# Fitting a Minibinder to a Heme Transporter Subunit

A tyrosine in a surface loop, near a phenylalanine and a patch of leucines, marks a site on the heme ABC transporter ATP-binding protein from Archangium. This protein was the target for a 69-residue minibinder.

Target sequence: MALEVRDLHCRLGETQLLSGIHLTLNPGELTVVIGRNGAGKSTFFKHLAGELPCQRGEIRVFGAPIGSGSKPELARRKAVLPQTTNLQFAYEALEVVMLGRLPHQQNRPESREDVRIARACLERVGLEGYEGRNYLTLSGGEQQRVHLARALAQIHENTGSRLLLLDEPTSSLDVAHQHKTLRIVKELTREGVAALLILHDLNLVAQYADKVLVLAERQAIACGSPHEVMTSDILSRAFGFPMTTVPHPWLDCPMIVSGARPREAPLEQHPS

Starting binder: MSESEKLLEEMKKLLKEAEKEGMSKEDSKKIYKDAKKIYVDVLPSYGKDMQILQDLFLEILKLYRLRNQ

Structure prediction before any mutation:
């Protein structure tokens, strides 16, 4: 088990932000957290990243309490890509990606293998040939992909469980690159990586997630496969707005349409 | 002071030391090693200071490389 959350609560002043959250994340599993803004997605993500301590409940990573054990060893197995990854100074894209290799170096200088891995990670995110590019000249989407490459380089190992946490990794990308990014993550999960993402595009969630955690009303109101939880009733409740799900025309997943059915709509049943 | 705030302040101190003129290669290497440890220790986490720590570390790395070309 890569990640386990038991009875997680979080309170900020008088405001309850999370109430009794449970989640397990297995190797090879792609989990997505959804919910309206303010539902606790960012707070939950920060707990999994280790930024916020558990007030009540427990989080275990690779079978040990979060925050225990060797931080360099954890850094080789767990990577976090936050929503915002701005850098103020001119660095080459390869230099940024090489930051992911630091946990693997310990007491040695960087190696030719580290450089090879970092270059391969740039290629994997569609930035082949960008090694010497000035980071500040890159688009926001290219910068995000450089940081995805850094995270990939960080957890590049040939054995053991690995965990990848991504906070809105597609928010600055056009549709083609959104799918490319999610395919990369999906490929990693097929290699045994456990992944948890925050995504806002429900149709991307439906297509790529193995498990969906739906946050609303300070709690997890549903958790399961896209088919199990991405229903008209659950999504409408979670987002406070009419949602309809129908079968995707090509894929074995729901397709989500926001908005109420027209007053004169057919009496057809829709998938849910 | 939170743990992340303590680490941020330590990284800022290391950058100030790294910016001093006349530094030996030995001193430069020690500063880089100390900064690297801080960065590696926070890397599996997600925090408000990660972006700032990353910038500070990259500046220290840039100075280290210039002195050790």
């Amino acid at each position: 088990m890569a990640l386990e959350v038991r009875d997680l609560h979080c309170r900020l002043g008088e405001t309850q932000l999370l109430s009794g959250i449970h989640l397990t994340l297995n190797p090879g599993e792609l989990t997505v957290v959804i919910g309206r803004n303010g539902a606790g997605k960012s707070t939950f993500f920060k707990h999994l990243a280790g930024e916020l301590p558990c007030q009540r409940g427990e989080i275990r990573v690779f079978g040990a309490p979060i925050g225990s054990g060797s931080k360099p060893e954890l850094a080789r197995r767990k990577a976090v890509l936050p929503q915002t990854t701005n850098l103020q100074f001119a660095y080459e894209a390869l230099e940024v990606v090489m930051l992911g290799r630091l946990p693997h170096q310990q007491n040695r200088p960087e190696s030719r293998e580290d450089v090879r891995i970092a270059r391969a990670c740039l290629e994997r995110v569609g930035l082949e040939g960008y090694e010497g590019r000035n980071y500040l000249t890159l688009s926001g989407g290219e910068q995000q992909r450089v940081h995805l490459a850094r995270a990939l380089a960080q957890i590049h190992e040939n054995t053991g469980s690995r965990l990848l946490l991504l906070d809105e990794p597609t928010s600055s990308l056009d549709v083609a690159h959104q799918h490319k990014t999610l395919r990369i993550v999906k490929e990693l999960t097929r290699e045994g990586v456990a992944a948890l993402l925050i995504l806002h595009d429900l149709n991307l969630v439906a297509q790529y997630a193995d498990k969906v955690l739906v946050l609303a009303e300070r709690q997890a109101i549903a958790c399961g496969s896209p088919h199990e939880v991405m229903t008209s009733d659950i999504l409408s409740r979670a987002f406070g707005f009419p949602m309809t799900t129908v079968p995707h025309p090509w894929l074995d997943c729901p397709m989500i349409v926001s908005g109420a059915r027209p007053r004169e709509a057919p009496l057809e049943q829709h998938p849910s | 002071m939170s743990e992340s705030e303590k680490l941020l302040e330590e990284m800022k101190k290391l950058l100030k030391e790294a910016e001093k003129e006349g530094m030996s290669k030995e001193d430069s290497k020690k500063i880089y090693k100390d900064a690297k440890k801080i960065y590696v220790d926070v890397l599996p986490s997600y925090g408000k200071d990660m972006q700032i720590l990353q910038d500070l570390f990259l500046e220290i790395l840039k100075l280290y490389r210039l002195r050790n070309q």

Every structure and binding effect described here was computed, so each is a plausible estimate rather than a measurement.

Initially, the binder's second helix lay against target Pro72, Leu102 and Pro103, and the following loop reached target Lys78 and Pro82. Its third helix covered target Leu87, Phe89, Tyr91 and Leu99. Each variant was made from the best design so far, and only predicted improvements were carried forward.

## 1. L58Y and K62P

In the binder's third helix, Leu58 touched target Leu87, Tyr91 and Leu99, while Lys62 had no stable partner. Per the model, these edits probably lowered affinity. Tyr58 reached target Phe89 and Pro62 met target Tyr91, but binder Tyr39 lost target Leu99. Proline may have strained the helix, or tyrosine crowded the patch.

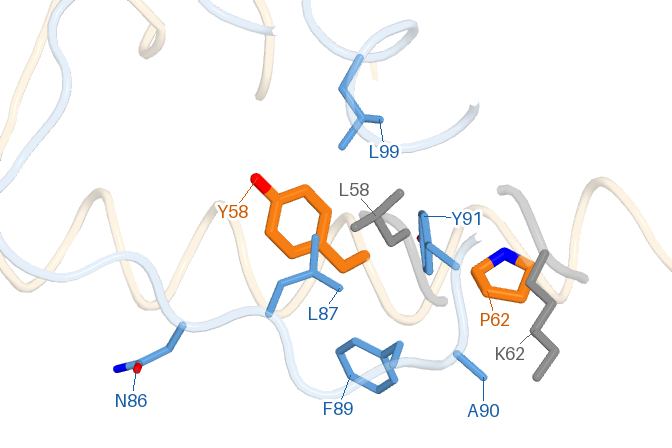
L58Y and K62P near target Leu87, Phe89, Tyr91 and Leu99, with old side chains gray, new ones orange and target residues blue. Dashes in these pictures mark polar contacts in a single prediction; a bond that most other predictions lack is treated as absent in the text.

## 2. P44G and G47L

In the binder's loop, Pro44 rested on target Leu74 and Ala75, and Gly47 grazed target Glu51. The predicted outcome was a gain in binding, and both edits were kept. Gly44 gave up that packing but retained a backbone hydrogen bond to target Lys78, while Leu47 added little contact. A more flexible loop may have seated the helices better.

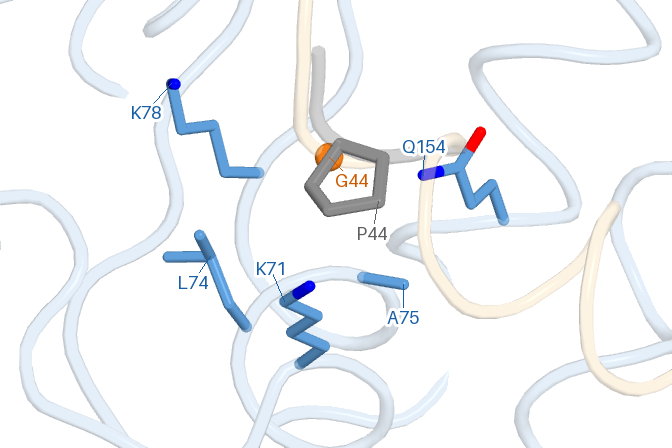
P44G near target Leu74, Ala75 and Lys78.

## 3. L47S and E59Q

Binder Leu47 brushed target Glu51, while third-helix Glu59 touched target Phe89 and hydrogen-bonded to Tyr91. The variant brought no predicted gain or loss. Ser47 formed a hydrogen bond to Glu51 and Gln59 lost the one to Tyr91, so the changes may have cancelled.

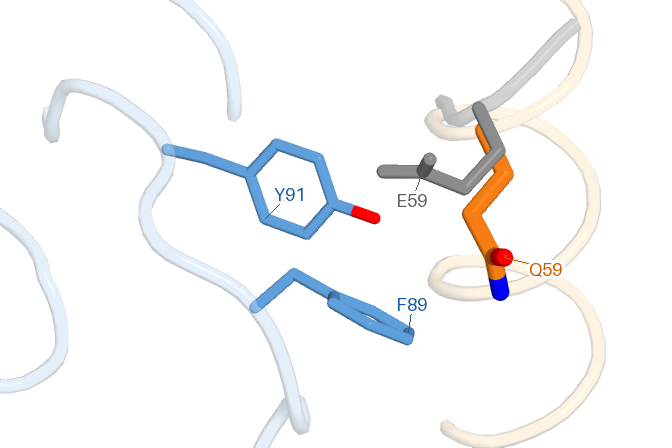
E59Q beside target Phe89 and Tyr91.

## 4. K33Y and F57Y

Second-helix Lys33 scarcely reached target Asn107, and third-helix Phe57 lay on target Leu99 and Leu102. Modelled binding moved neither up nor down. Tyr33 settled against Asn107 and Tyr57 kept both leucines, suggesting that either aromatic ring served at position 57.

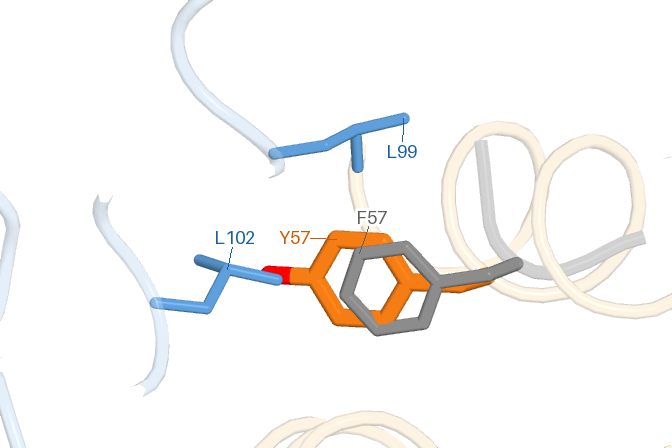
F57Y beside target Leu99 and Leu102.

## 5. L43V and Q51D

The binder's loop residue Leu43 contacted target Pro103 and Gln154, and third-helix Gln51 contacted target Thr85 and Asn86. Per the model, the pair probably left affinity unchanged. Val43 made only glancing contacts and Asp51 no lasting ones. The binder shifted, bringing its Met50 and Leu53 onto target Pro82, which perhaps compensated.

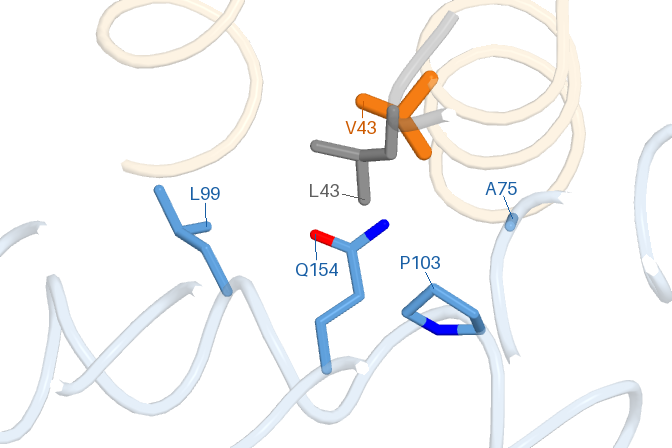
L43V near target Ala75, Pro103 and Gln154.

## 6. D41E and D55I

Second-helix Asp41 touched target Lys71, while third-helix Asp55 hydrogen-bonded to target Tyr91 and the backbone of Gln88. The computed outcome was a large loss of binding, with no reliable placement of the binder. Isoleucine's side chain cannot accept hydrogen bonds, making D55I the likelier cause, although the edits were not separated.

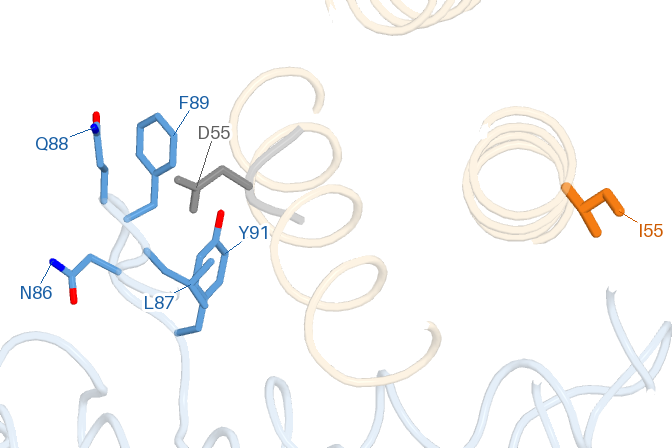
D55I, laid onto the earlier pose, near target Gln88, Phe89 and Tyr91.

## 7. K33L and V40L

In the binder's second helix, Lys33 skimmed target Asn107 and Val40 sat among target Pro72, Leu102 and Pro103. The variant was predicted to bind worse and was dropped. Leu33 found no steady partner. Leu40 kept the same neighbours, but the bond from binder Gly44 to target Lys78 disappeared, as though the longer side chain had displaced the loop.

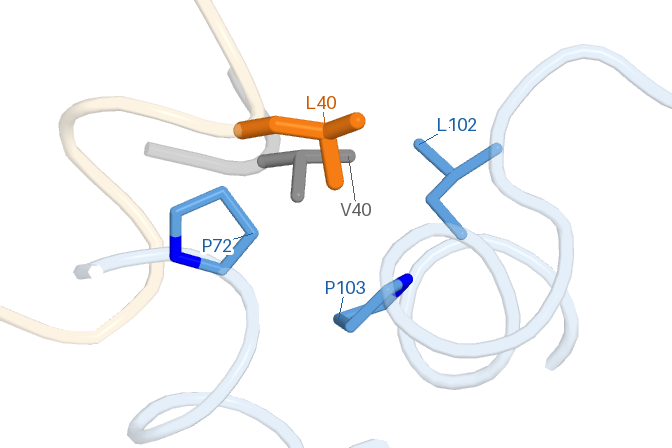
V40L among target Pro72, Leu102 and Pro103.

## 8. K48P, Q51A and E59N

The binder's loop residue Lys48 grazed target Glu51, Gln51 touched target Thr85 and Asn86, and Glu59 met target Phe89 and Tyr91. Predicted binding stayed level with the best design so far. Pro48 leaned on Glu51, Ala51 retained Thr85, and Asn59 still hydrogen-bonded to Tyr91, apparently preserving enough contact.

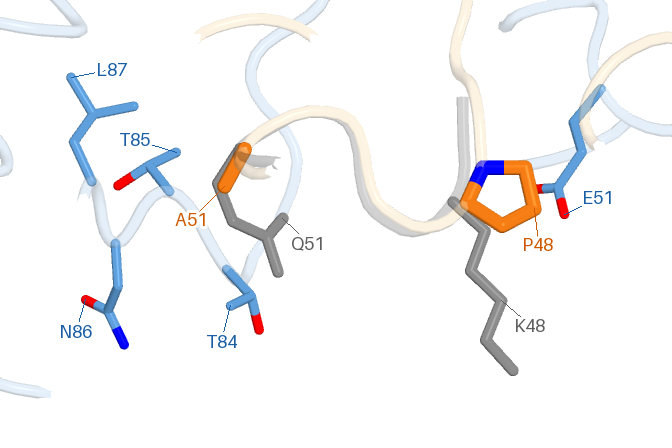
Q51A and K48P near target Glu51, Thr85 and Asn86.

## 9. D41N, Q54M and E59N

Binder Asp41 touched target Lys71, third-helix Gln54 touched target Leu99, and Glu59 met target Phe89 and Tyr91. Per the model, the edits probably boosted affinity, and all were kept. Met54 spread across target Thr85, Leu87, Leu99 and Arg150, Asn41 stayed on Lys71, and Asn59 made only light contact. Methionine plausibly filled a largely nonpolar hollow, although a new salt bridge from binder Glu3 to Lys71 may have contributed.

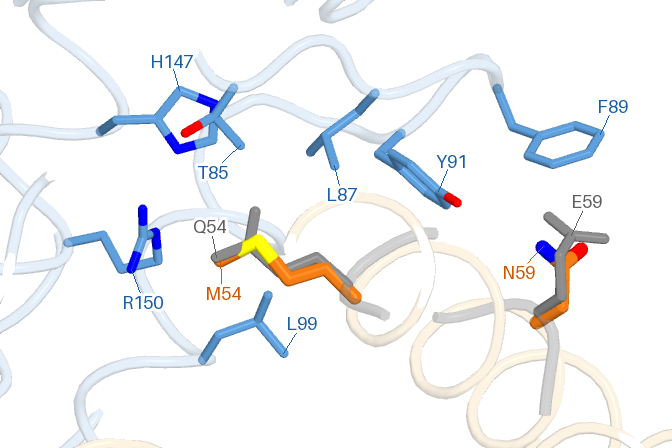
Q54M and E59N near target Thr85, Leu87, Tyr91, Leu99 and Arg150.

## 10. Y39D and D55N

Second-helix Tyr39 covered target Leu99 and Leu102, while binder Asp55 gripped the target loop at Gln88 and Tyr91. The outcome was a large predicted loss of binding, and no dependable complex emerged. Placing a charge against leucines, removing one from position 55, or both could have been responsible.

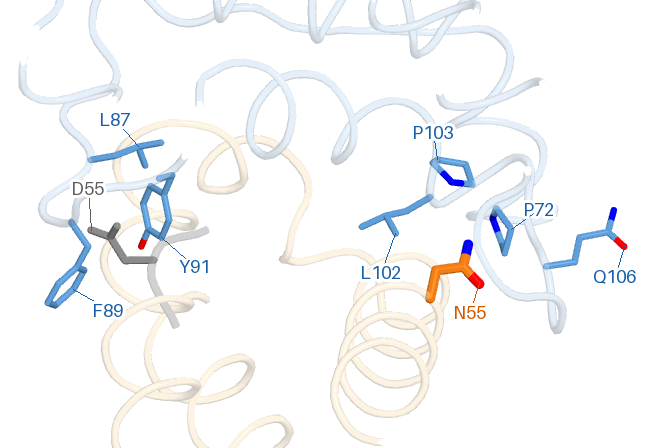
D55N, laid onto the earlier pose, with target Leu87, Phe89 and Tyr91.

## 11. V40W and K48L

Binder Val40 nestled against target Pro72, Leu102 and Pro103, whereas Lys48 hardly met target Glu51. This variant was dropped, with far worse computed binding. Its position on the target was uncertain, but tryptophan was probably too bulky for a space where leucine had also accompanied a loss.

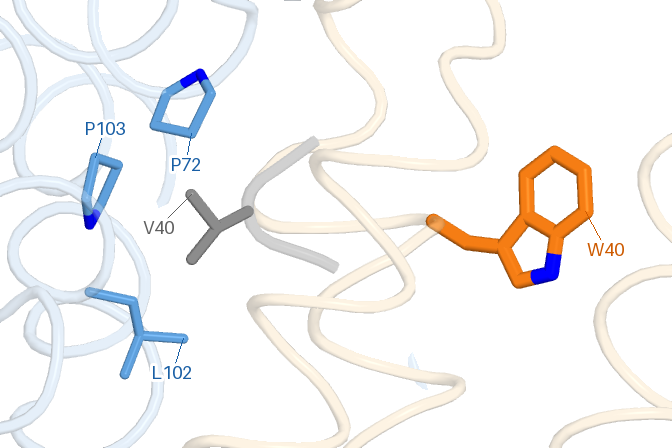
V40W, laid onto the earlier pose, among target Pro72, Leu102 and Pro103.

## 12. L43V and Y46H

In the binder's loop, Leu43 touched target Pro103, and Tyr46 touched target Glu51 and Pro82. Modelled binding moved upward, and both edits were kept. Val43 now pressed against target Gln154 and His46 against target Val80 and Pro82, while their backbone hydrogen bonds to target Gln154 and Ala49 persisted. The smaller side chains may have fitted more closely. L43V had brought no gain alongside Q51D, so histidine or the combination may have mattered.

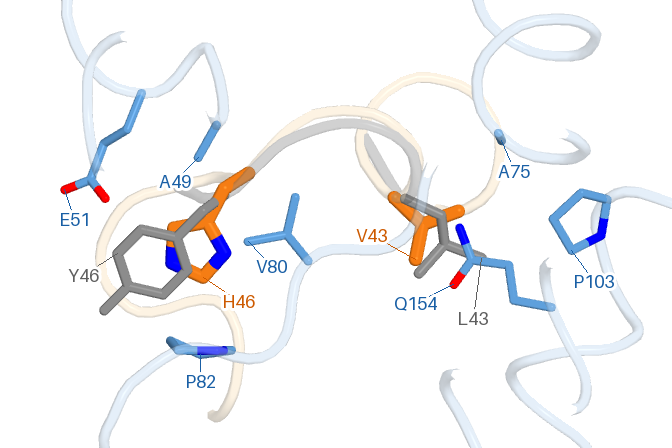
L43V and Y46H near target Ala49, Val80, Pro82 and Gln154.

## 13. L58V and R65Y

In the binder's third helix, Leu58 lay on target Tyr91 and Leu99, and Arg65 formed salt bridges with target Glu95 and Glu110. Per the model, the edits probably lowered affinity sharply. Val58 kept its partners, but Tyr65 merely brushed Glu110. Lost charge pairing was a likely cause, despite a new bridge from binder Lys62 to Glu95, and valine may also have packed less snugly.

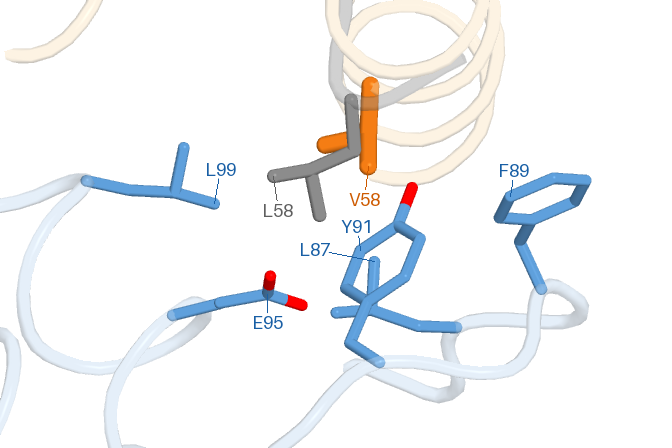
L58V near target Tyr91, Glu95 and Leu99.

## 14. N41D, Q51A and K62R

Binder Asn41 touched target Lys71, Gln51 touched target Thr85, and Lys62 lacked a regular partner. The computed outcome was no real change in binding. Each replacement behaved like its predecessor. Tolerance of the restored Asp41 suggested that D41N had contributed little to variant 9.

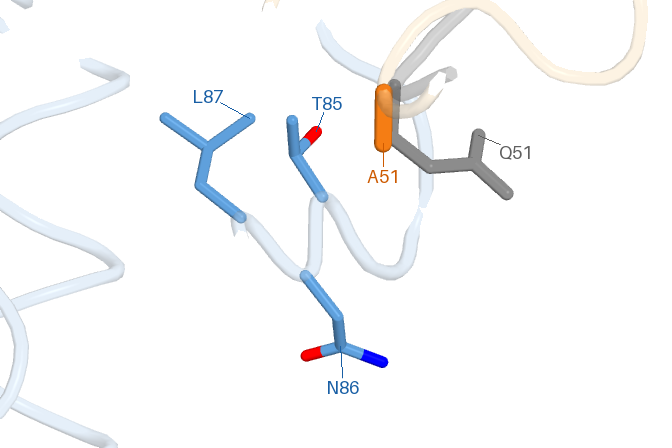
Q51A beside target Thr85, Asn86 and Leu87.

## 15. K33L and D55E

Binder Lys33 had no lasting contact, while Asp55 lay against target Leu87 and Phe89 and hydrogen-bonded to Gln88 and Tyr91. The variant showed neither gain nor loss in predicted binding. Leu33 reached target Asn107, and Glu55 preserved the bond to the Gln88 backbone, presumably because it still offered a carboxylate.

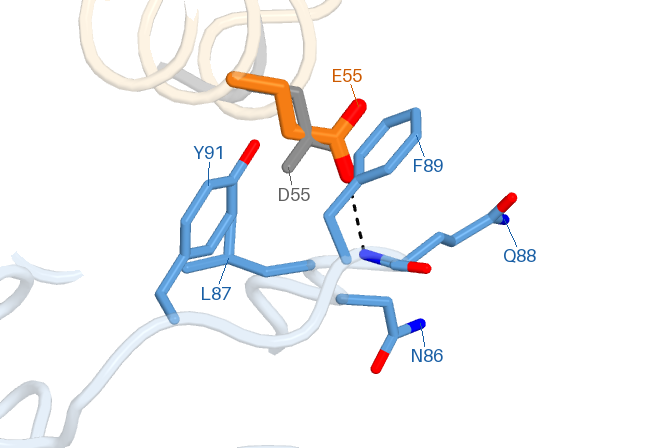
D55E beside target Leu87, Gln88, Phe89 and Tyr91.

## 16. K48P, D55E and L58I

Binder Lys48 skimmed target Glu51, Asp55 held the target's Gln88 loop, and Leu58 covered target Tyr91 and Leu99. Modelled binding moved steeply downward. The binder adopted a different pose, with Glu55 at target Asn107, Pro48 near target Lys71, and Ile58 without steady contact. Because K48P and D55E had each been tolerated elsewhere, isoleucine's branching near the backbone was a plausible cause, as was the combination.

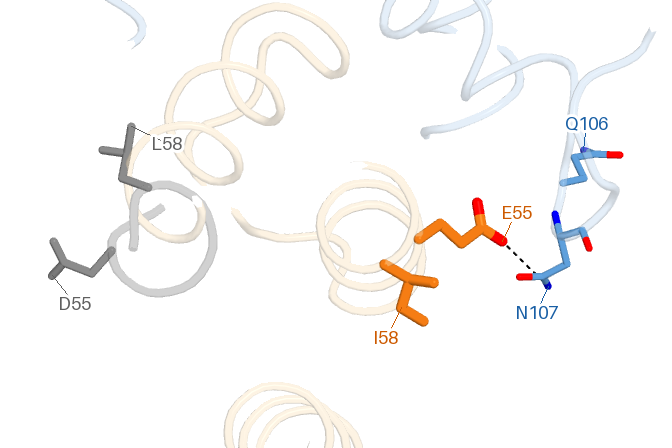
D55E and L58I, with the old binder laid onto the new pose, near target Gln106 and Asn107.

## What the target wants from a binder

Variant 12 was the best overall, with a confidently modelled interface and far better predicted binding than the start. It carried P44G, G47L, D41N, Q54M, E59N, L43V and Y46H.

Final binder: MSESEKLLEEMKKLLKEAEKEGMSKEDSKKIYKDAKKIYVNVVGSHLKDMQILMDLFLNILKLYRLRNQ

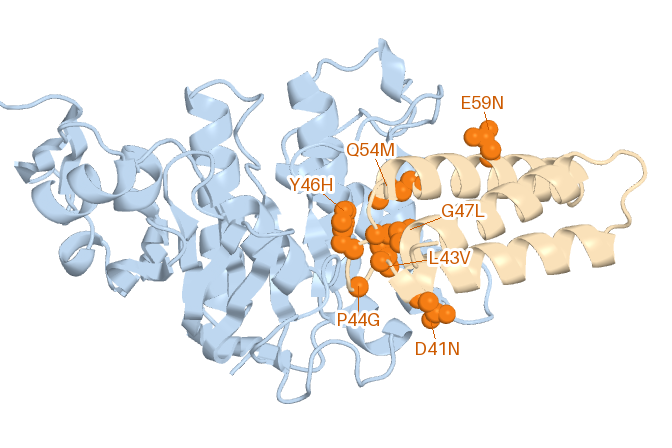
The final complex, with the target pale blue, the binder pale orange and side chains that differ from the start as orange spheres.

The predictions favored nonpolar cover for target Leu87, Leu99 and Leu102: aromatic rings at binder positions 39 and 57, a compact valine at 40, methionine at 54 and leucine at 58. Around this core, they favored a carboxylate at 55 facing target Gln88 and Tyr91, and arginine at 65 pairing with target Glu95 and Glu110. In the binder's loop, they preferred Val43, Gly44 and His46, whose backbones bonded to target Gln154, Lys78 and Ala49. Binder positions 51 and 59 appeared more permissive.

The predictions disfavored variants with extra bulk at 40, a charge at 39, a neutral side chain at 55, a replacement for Leu58 or Arg65, or proline within the third helix. Since every variant combined edits, each of these preferences remained an inference.